# Editing a nanobody against a Ruegeria DUF4377 protein

The target is a DUF4377 domain-containing protein from Ruegeria.

Target sequence: MAVICAFPVPSANAGNDDEKLVFEIAADRVPCVGVAPMQCLVINGEFFYDSIVGYRHFDGQTAKICVLRTKRPAPIPADLGAFLFTRVPCED

Starting nanobody, numbered sequentially rather than by an antibody scheme: QVQLQESGGGLVQAGGSLRLSCAASGRILRILSMGWFRQAPGKEREFVAAVRWSSGTTYNADSVKGRFTISRDNAKNTVSLQMNSLKPEDTAVYYCAANVDYRGPLGRKDYWGQGTQVTVSS

Modelled complex:
Amino acid sequence: MAVICAFPVPSANAGNDDEKLVFEIAADRVPCVGVAPMQCLVINGEFFYDSIVGYRHFDGQTAKICVLRTKRPAPIPADLGAFLFTRVPCED
Amino acid sequence: QVQLQESGGGLVQAGGSLRLSCAASGRILRILSMGWFRQAPGKEREFVAAVRWSSGTTYNADSVKGRFTISRDNAKNTVSLQMNSLKPEDTAVYYCAANVDYRGPLGRKDYWGQGTQVTVSS
Repeated sequence: MAVICAFPVPSANAGNDDEKLVFEIAADRVPCVGVAPMQCLVINGEFFYDSIVGYRHFDGQTAKICVLRTKRPAPIPADLGAFLFTRVPCED
Repeated sequence: QVQLQESGGGLVQAGGSLRLSCAASGRILRILSMGWFRQAPGKEREFVAAVRWSSGTTYNADSVKGRFTISRDNAKNTVSLQMNSLKPEDTAVYYCAANVDYRGPLGRKDYWGQGTQVTVSS
């Protein structure tokens, strides 16, 4: 799946929809039931079904990264979640 | 909260058929997919089949392809698994799963049923 992210970030005013999160990513992906059968990252002990802009996971390697969660611009595609996740520096 | 309730499990002879059903209830924002996993005693849980909720596209594990058919009823938030040509190797607890929009930090979450036993005798 070769997706080029070229759409604008929703809402220019960062309100309660934008949130900086710490992702602790388990070393191995696990089979899960996303929109289709997939191998999910395990983040903070939970399955993660989306992708993270700016992060590429290599199986066998744990990671701890910081991510900005923002809303996808409407209309949200039926097969995608409501949020975009973008890797950002952990230190500001 | 989403609850998933399986039904249709039981005992069947090899070569026979069963139909599993799973209904989702509770506060459901948006279902993205539903599907079935199974776990035999002493083994890891494995994927069986899933359906993409919006398009109806289906996916089957290789071990059940051609024998099991997953289908959905959007109006009833129900997924079914038609299991034909059953083999003793299909004996397992079958779990319904759903991936839905969720108001937590990751925005999506799986829900799981309690499981229904399928036993295929030779």

All structures and binding outcomes here are computed predictions, untested by experiment.

## A50V and G107M

Binder A50 in CDR2 has no steady target contact, and G107 in CDR3 only grazes target F83. In this mutant, predicted recognition of the target is poorer than in the starting design, which remains the current lead. No reliable pose emerges, so contacts cannot say why.

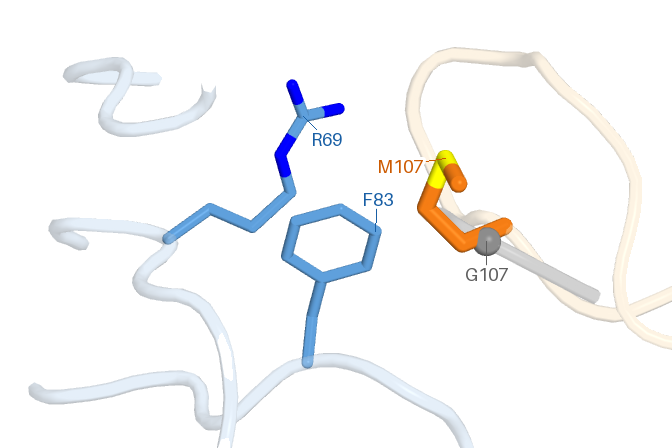
G107M is shown near target R69 and F83, with the old side chain gray, the new one orange and target residues blue. Each close-up shows one of several predicted models, with close polar atoms joined by dashes; only those that persist from model to model count as bonds in the text.

## S33A and S54H

Binder S33 hydrogen-bonds to the target's G34 backbone and rests on V35, while binder S54 hydrogen-bonds to target D79. For this mutant, predicted binding is essentially unchanged, and the edits are not kept. Both hydrogen bonds disappear, but A33 still meets target V35, and H54 may compensate by leaning on target A78.

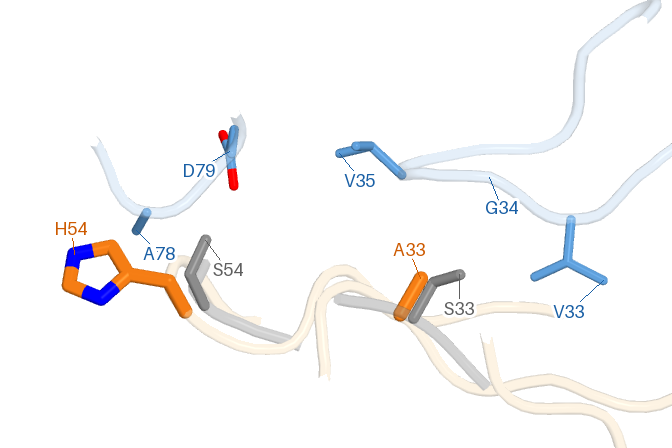
S33A and S54H are shown with target G34, V35, A78 and D79.

## S33K and R108K

Binder S33 sits at target G34 and V35. R108 lies against target Y49 and G81 and forms a salt bridge with D50. This mutant's modelled binding is weaker than that of the current lead. It has no dependable pose, and neither lysine can be singled out.

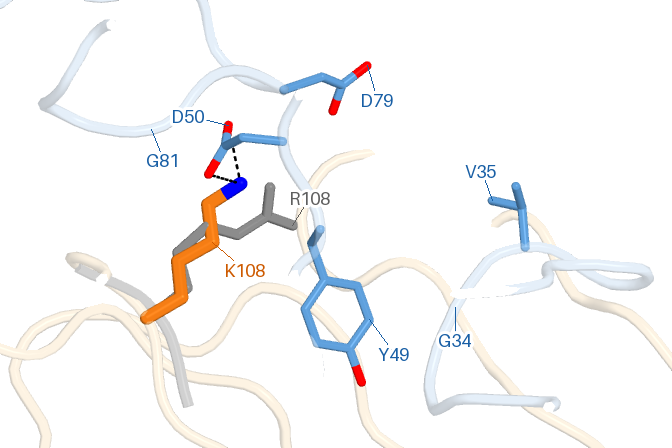
R108K is shown with target Y49, D50 and G81.

## N99D and R108Y

Binder N99 touches target G34 and Y49, and R108 pairs with target D50. Predicted recognition is far poorer than in the current lead. The complex cannot be modelled with confidence. Added negative charge may be unwelcome at a site containing target D50 and D79.

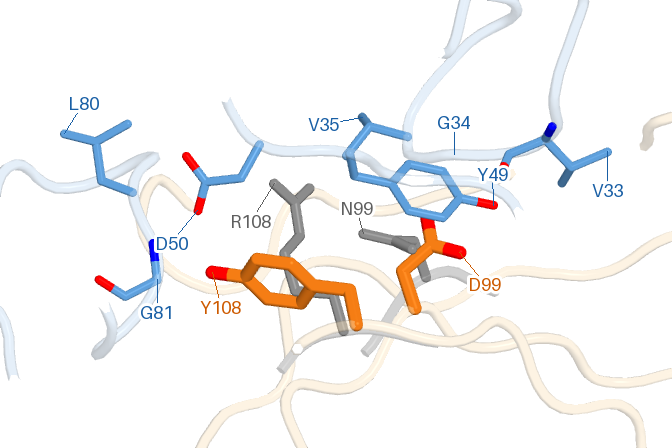
R108Y and N99D are shown with target G34, Y49 and D50.

## L32F, N99L and L106M

Binder L32 contacts target V35, N99 contacts target G34 and Y49, and L106 contacts target F23, E46 and F48. Binding is predicted to improve greatly, and this mutant becomes the current lead.

F32 additionally reaches target D79 and L80, L99 keeps the same partners, and M106 trades target E46 for I43. Leucine plausibly suits the tyrosine ring better than a polar amide does, and flexible methionine may settle well among nonpolar neighbours. No single edit can take the credit.

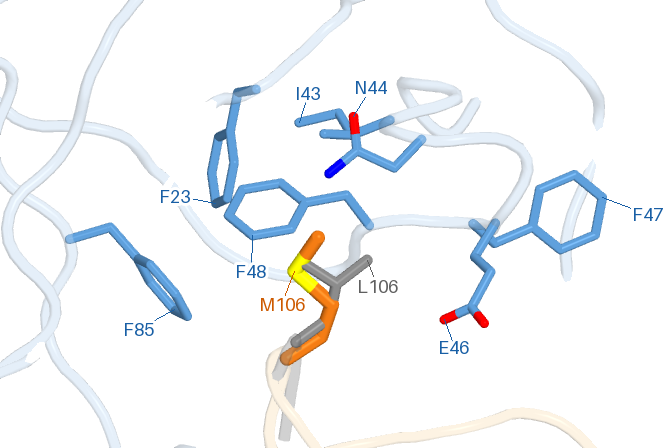
L106M is shown with target F23, I43, E46 and F48.

## L99G and M106L

Binder L99 covers target G34 and Y49, while M106 sits among target F23, I43 and F48. Computed binding is weaker than that of the current lead. G99 only brushes target V33, L106 misses target I43, and binder F32 leaves its partners for target Y49. Lost nonpolar packing is the likely cost.

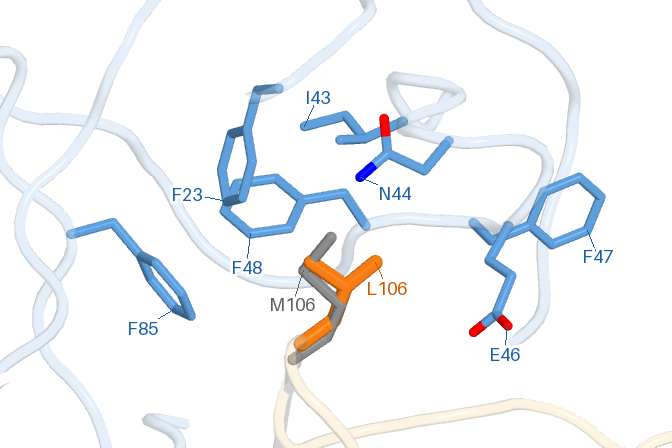
M106L is shown with target F23, I43 and F48.

## S54K and P105E

Binder S54 hydrogen-bonds to target D79, as the P105 backbone does to target R69. Predicted recognition is poorer than in the current lead. K54 touches target A78 instead, while E105 keeps the backbone bond and adds target L21. Losing the bond to D79, along with some packing on target V35, may outweigh the gains.

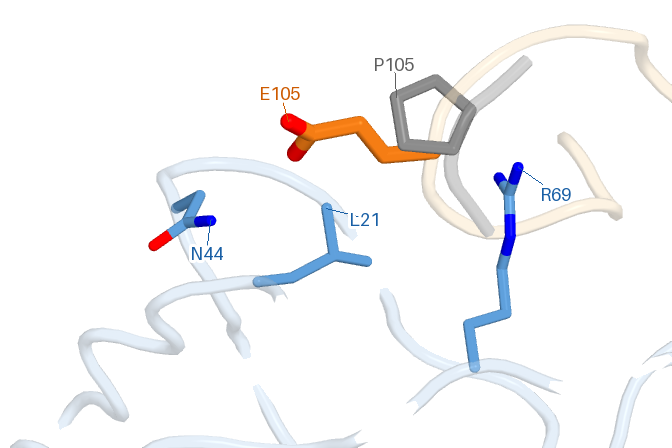
P105E is shown with target L21, N44 and R69.

## Y59I and R108H

Binder Y59 lies on target A36 and P37. R108 pairs with target D50 and now hydrogen-bonds to the Y49 and D79 backbones. Binding is expected to deteriorate sharply. I59 scarcely reaches target P37, and H108 touches target Y49 and hydrogen-bonds to D50 but loses the salt bridge and backbone bonds. Both replacements may be too short.

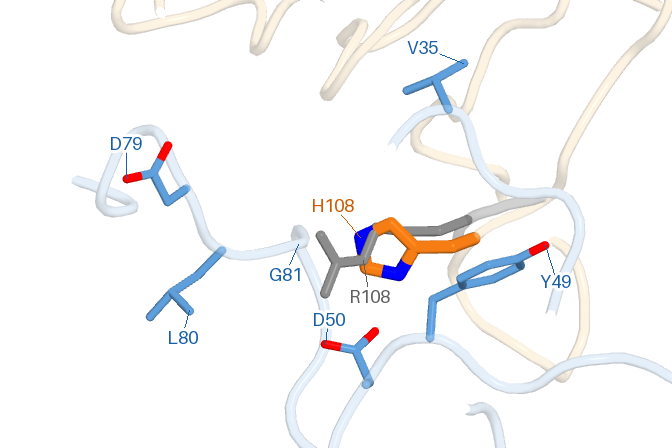
R108H is shown with target Y49, D50 and D79.

## R108F and D110M

Binder R108 makes polar contacts with target Y49, D50 and D79, while D110 touches target F47 and hydrogen-bonds to Y49. Modelled binding is stronger than that of the current lead, and both edits are carried forward.

F108 rests on target Y49, D50 and G81, and M110 also meets Y49. Nonpolar cover around this ring seems to repay the lost salt bridge, perhaps because two charged groups no longer have to shed water.

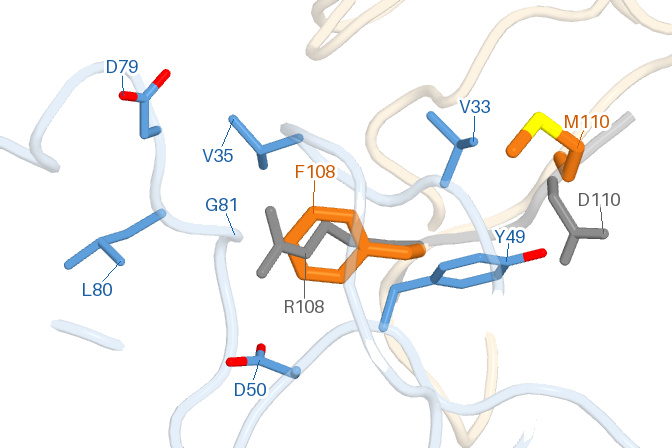
R108F and D110M are shown with target Y49, D50 and G81.

## L99I and G104R

Binder L99 contacts target G34 and Y49, and the G104 backbone hydrogen-bonds to target R69. Predicted recognition is far poorer than in the current lead. With no trustworthy pose, the cause is uncertain, though isoleucine branches closer to the backbone and may not fit where leucine does.

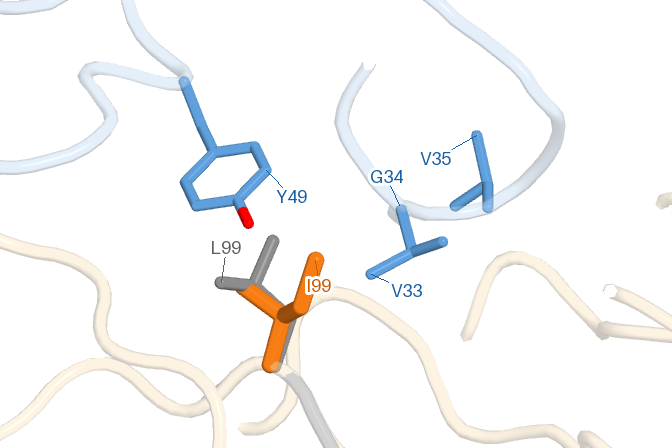
L99I is shown with target G34, V35 and Y49.

## F32L and Y102D

Binder F32 contacts target V35, D79 and L80, whereas Y102 only skims target F83. Predicted binding improves, making this mutant the current lead.

L32 keeps only target V35, and D102 has no stable partner. However, binder L99 gains target V35, and binder D101 now touches target G81 and hydrogen-bonds to the A82 backbone. The benefit may be indirect, arising from how CDR3 settles.

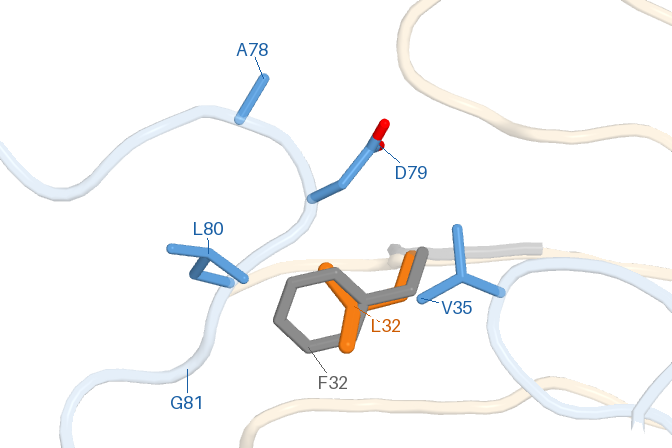
F32L is shown with target V35, D79 and L80.

## L32I, R52N and D101H

Binder L32 and R52 both touch target V35, R52 forms a salt bridge with target D79, and D101 engages target G81 and A82. Computed binding is much weaker than that of the current lead. The nanobody shifts: I32 meets target Y49, while N52 and H101 hydrogen-bond to the backbones of target V35 and A78, respectively. The lost salt bridge may have helped hold the pose.

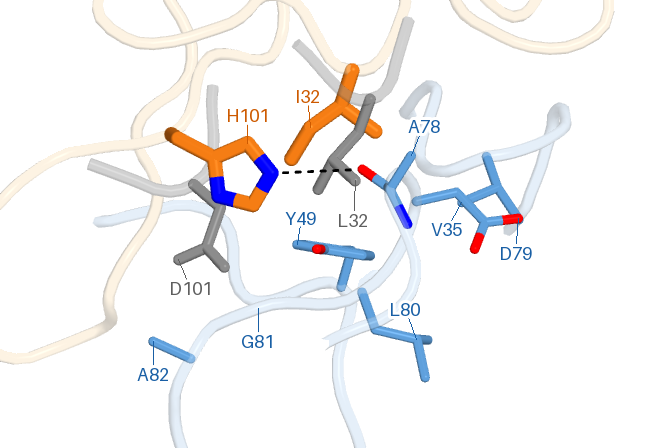
D101H and L32I are shown with target V35, Y49, A78 and A82.

## R52K and L99I

Binder R52 links target V35 and D79, and L99 spans target G34, V35 and Y49. Predicted recognition is far poorer than in the current lead. In a shifted pose, K52 retains the salt bridge and I99 retains target Y49, but both leave V35. Preserving charge and nonpolar character is apparently not enough when shape changes.

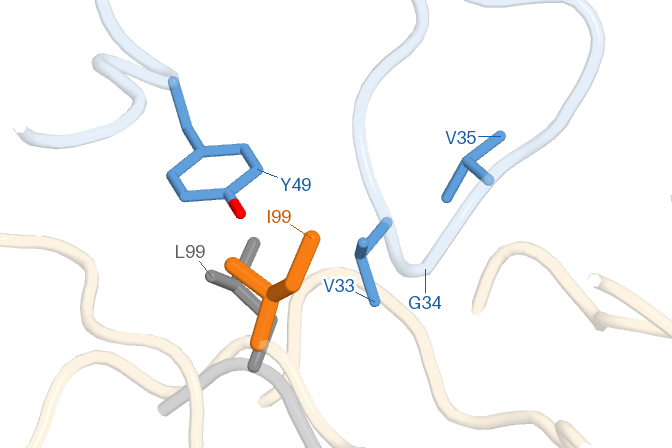
L99I is shown with target V33, G34, V35 and Y49.

## S33Y and R52N

Binder S33 hydrogen-bonds to the target's G34 backbone, and R52 pairs with target D79. Binding is predicted to deteriorate greatly. Y33 keeps only its contact with target V35, N52 offers D79 a neutral hydrogen bond, and binder S54 lets go of D79. A weakened polar network is a likely cause.

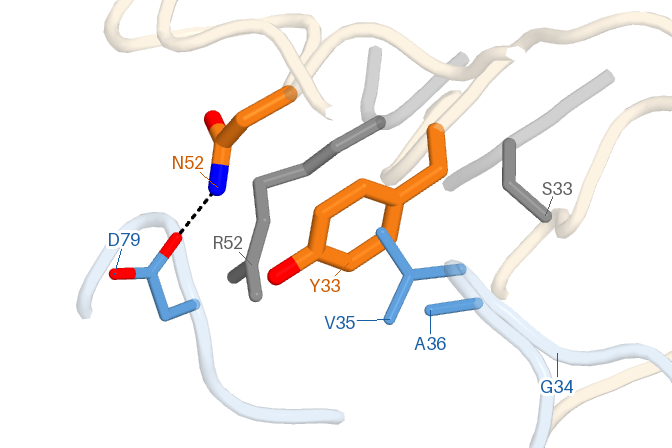
S33Y and R52N are shown with target G34, V35 and D79.

## M106F and F108R

Binder M106 contacts target F23, I43 and F48, and F108 covers target Y49, D50, L80 and G81. Modelled binding is weaker than that of the current lead. F106 keeps the same partners, while R108 regains its salt bridge and backbone bonds but misses target L80. Either the rigid ring fits less well at 106, or nonpolar packing is worth more at 108, or both.

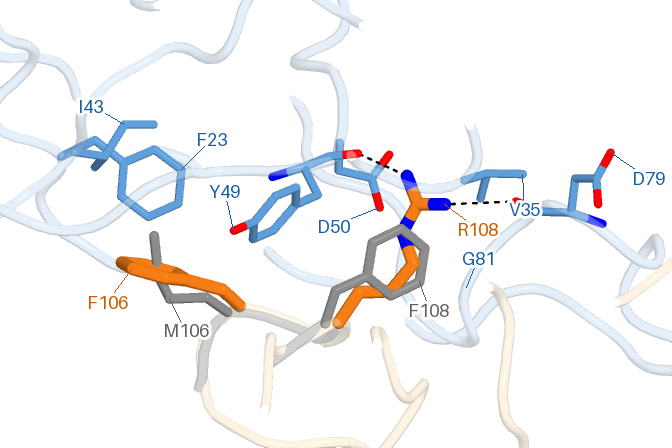
F108R and M106F are shown with target F23, I43, Y49 and D50.

## S54G and R103G

Binder S54 hydrogen-bonds to target D79. R103 lies on target A82 and F83, close to the like-charged K71. Predicted recognition is far poorer than in the current lead. G54 merely grazes target A78, and G103 target R69. Lost contacts and floppier loops probably outweigh any relief from charge repulsion.

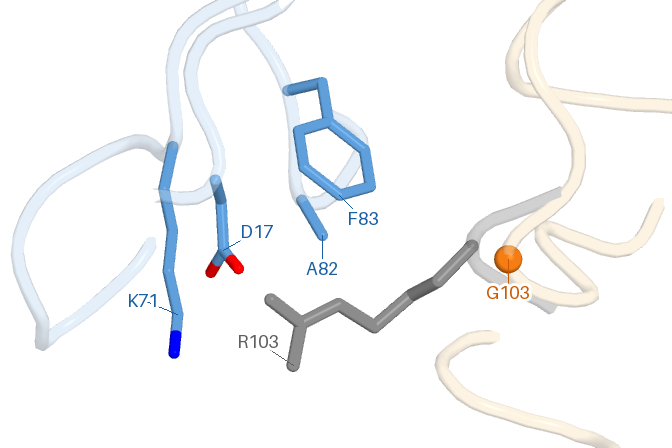
R103G is shown with target K71, A82 and F83.

## L99Q and M110F

Binder L99 and M110 both sit against target Y49, with L99 also on target G34 and V35. Binding is expected to deteriorate steeply. No reliable pose is found, although a polar amide at 99 would plausibly suit this nonpolar patch poorly.

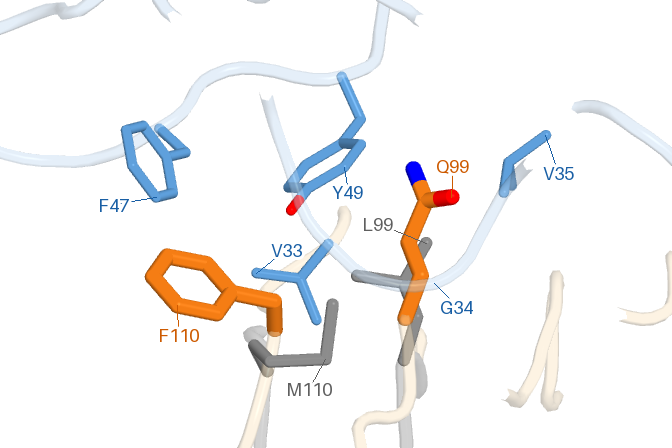
L99Q and M110F are shown with target G34, V35 and Y49.

## L32M and G104R

Binder L32 touches target V35, and G104 lightly brushes target R69 and F83. Computed binding is on par with that of the current lead, which stays. M32 adds target D79, binder L99 loses target V35, and R104 remains peripheral. Tolerance of arginine here suggests that L99I was the main problem when paired with G104R.

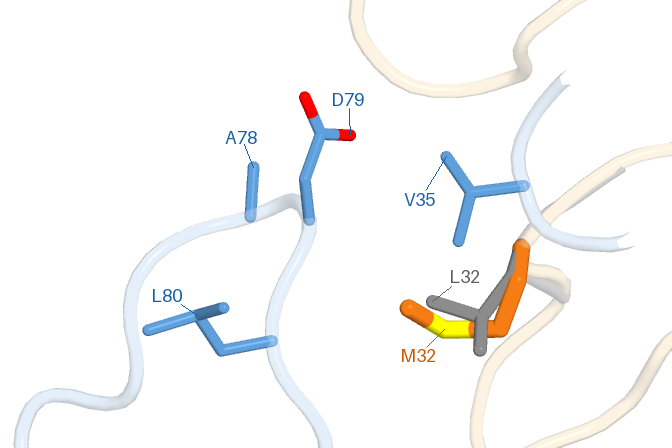
L32M is shown with target V35 and D79.

## The final design

The best design carries N99L, Y102D, L106M, R108F and D110M, with position 32 back to leucine. Its interface is confidently modelled, and its predicted binding is far better than that of the starting design.

Final sequence: QVQLQESGGGLVQAGGSLRLSCAASGRILRILSMGWFRQAPGKEREFVAAVRWSSGTTYNADSVKGRFTISRDNAKNTVSLQMNSLKPEDTAVYYCAALVDDRGPMGFKMYWGQGTQVTVSS

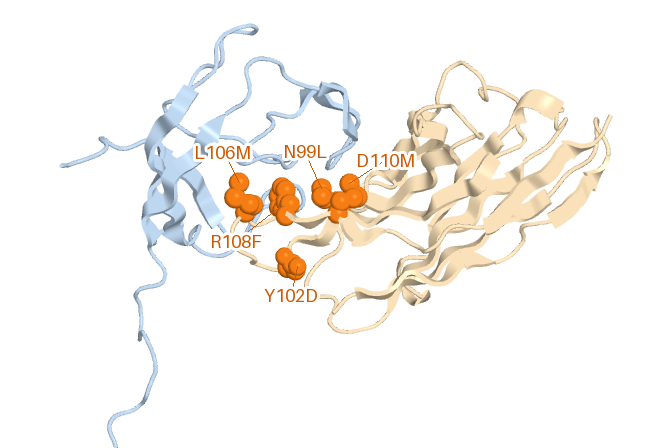
The final complex shows the target in pale blue and the binder in pale orange, with side chains that differ from the start as orange spheres.

## What this target wants from a binder

The predictions favor a nonpolar CDR3 surface, with binder L99, F108 and M110 around target Y49 and binder M106 against target F23, I43 and F48. Shape seems to matter at 99, where every mutant replacing leucine fares worse, even with isoleucine.

They also favor keeping the polar anchors: binder R52 and S54 at target D79, and binder S33 and D101 at the backbones of target G34 and A82. Binder Y59 adds an aromatic ring over target A36 and P37, and R103 a long side chain over target A82 and F83. Binder positions 32 and 104 look more forgiving.

The models discourage glycine or polar residues at binder position 99, bulky residues at 33, replacing R52, and shortening Y59 or R103. Because edits always come in groups, each single-position preference remains an inference.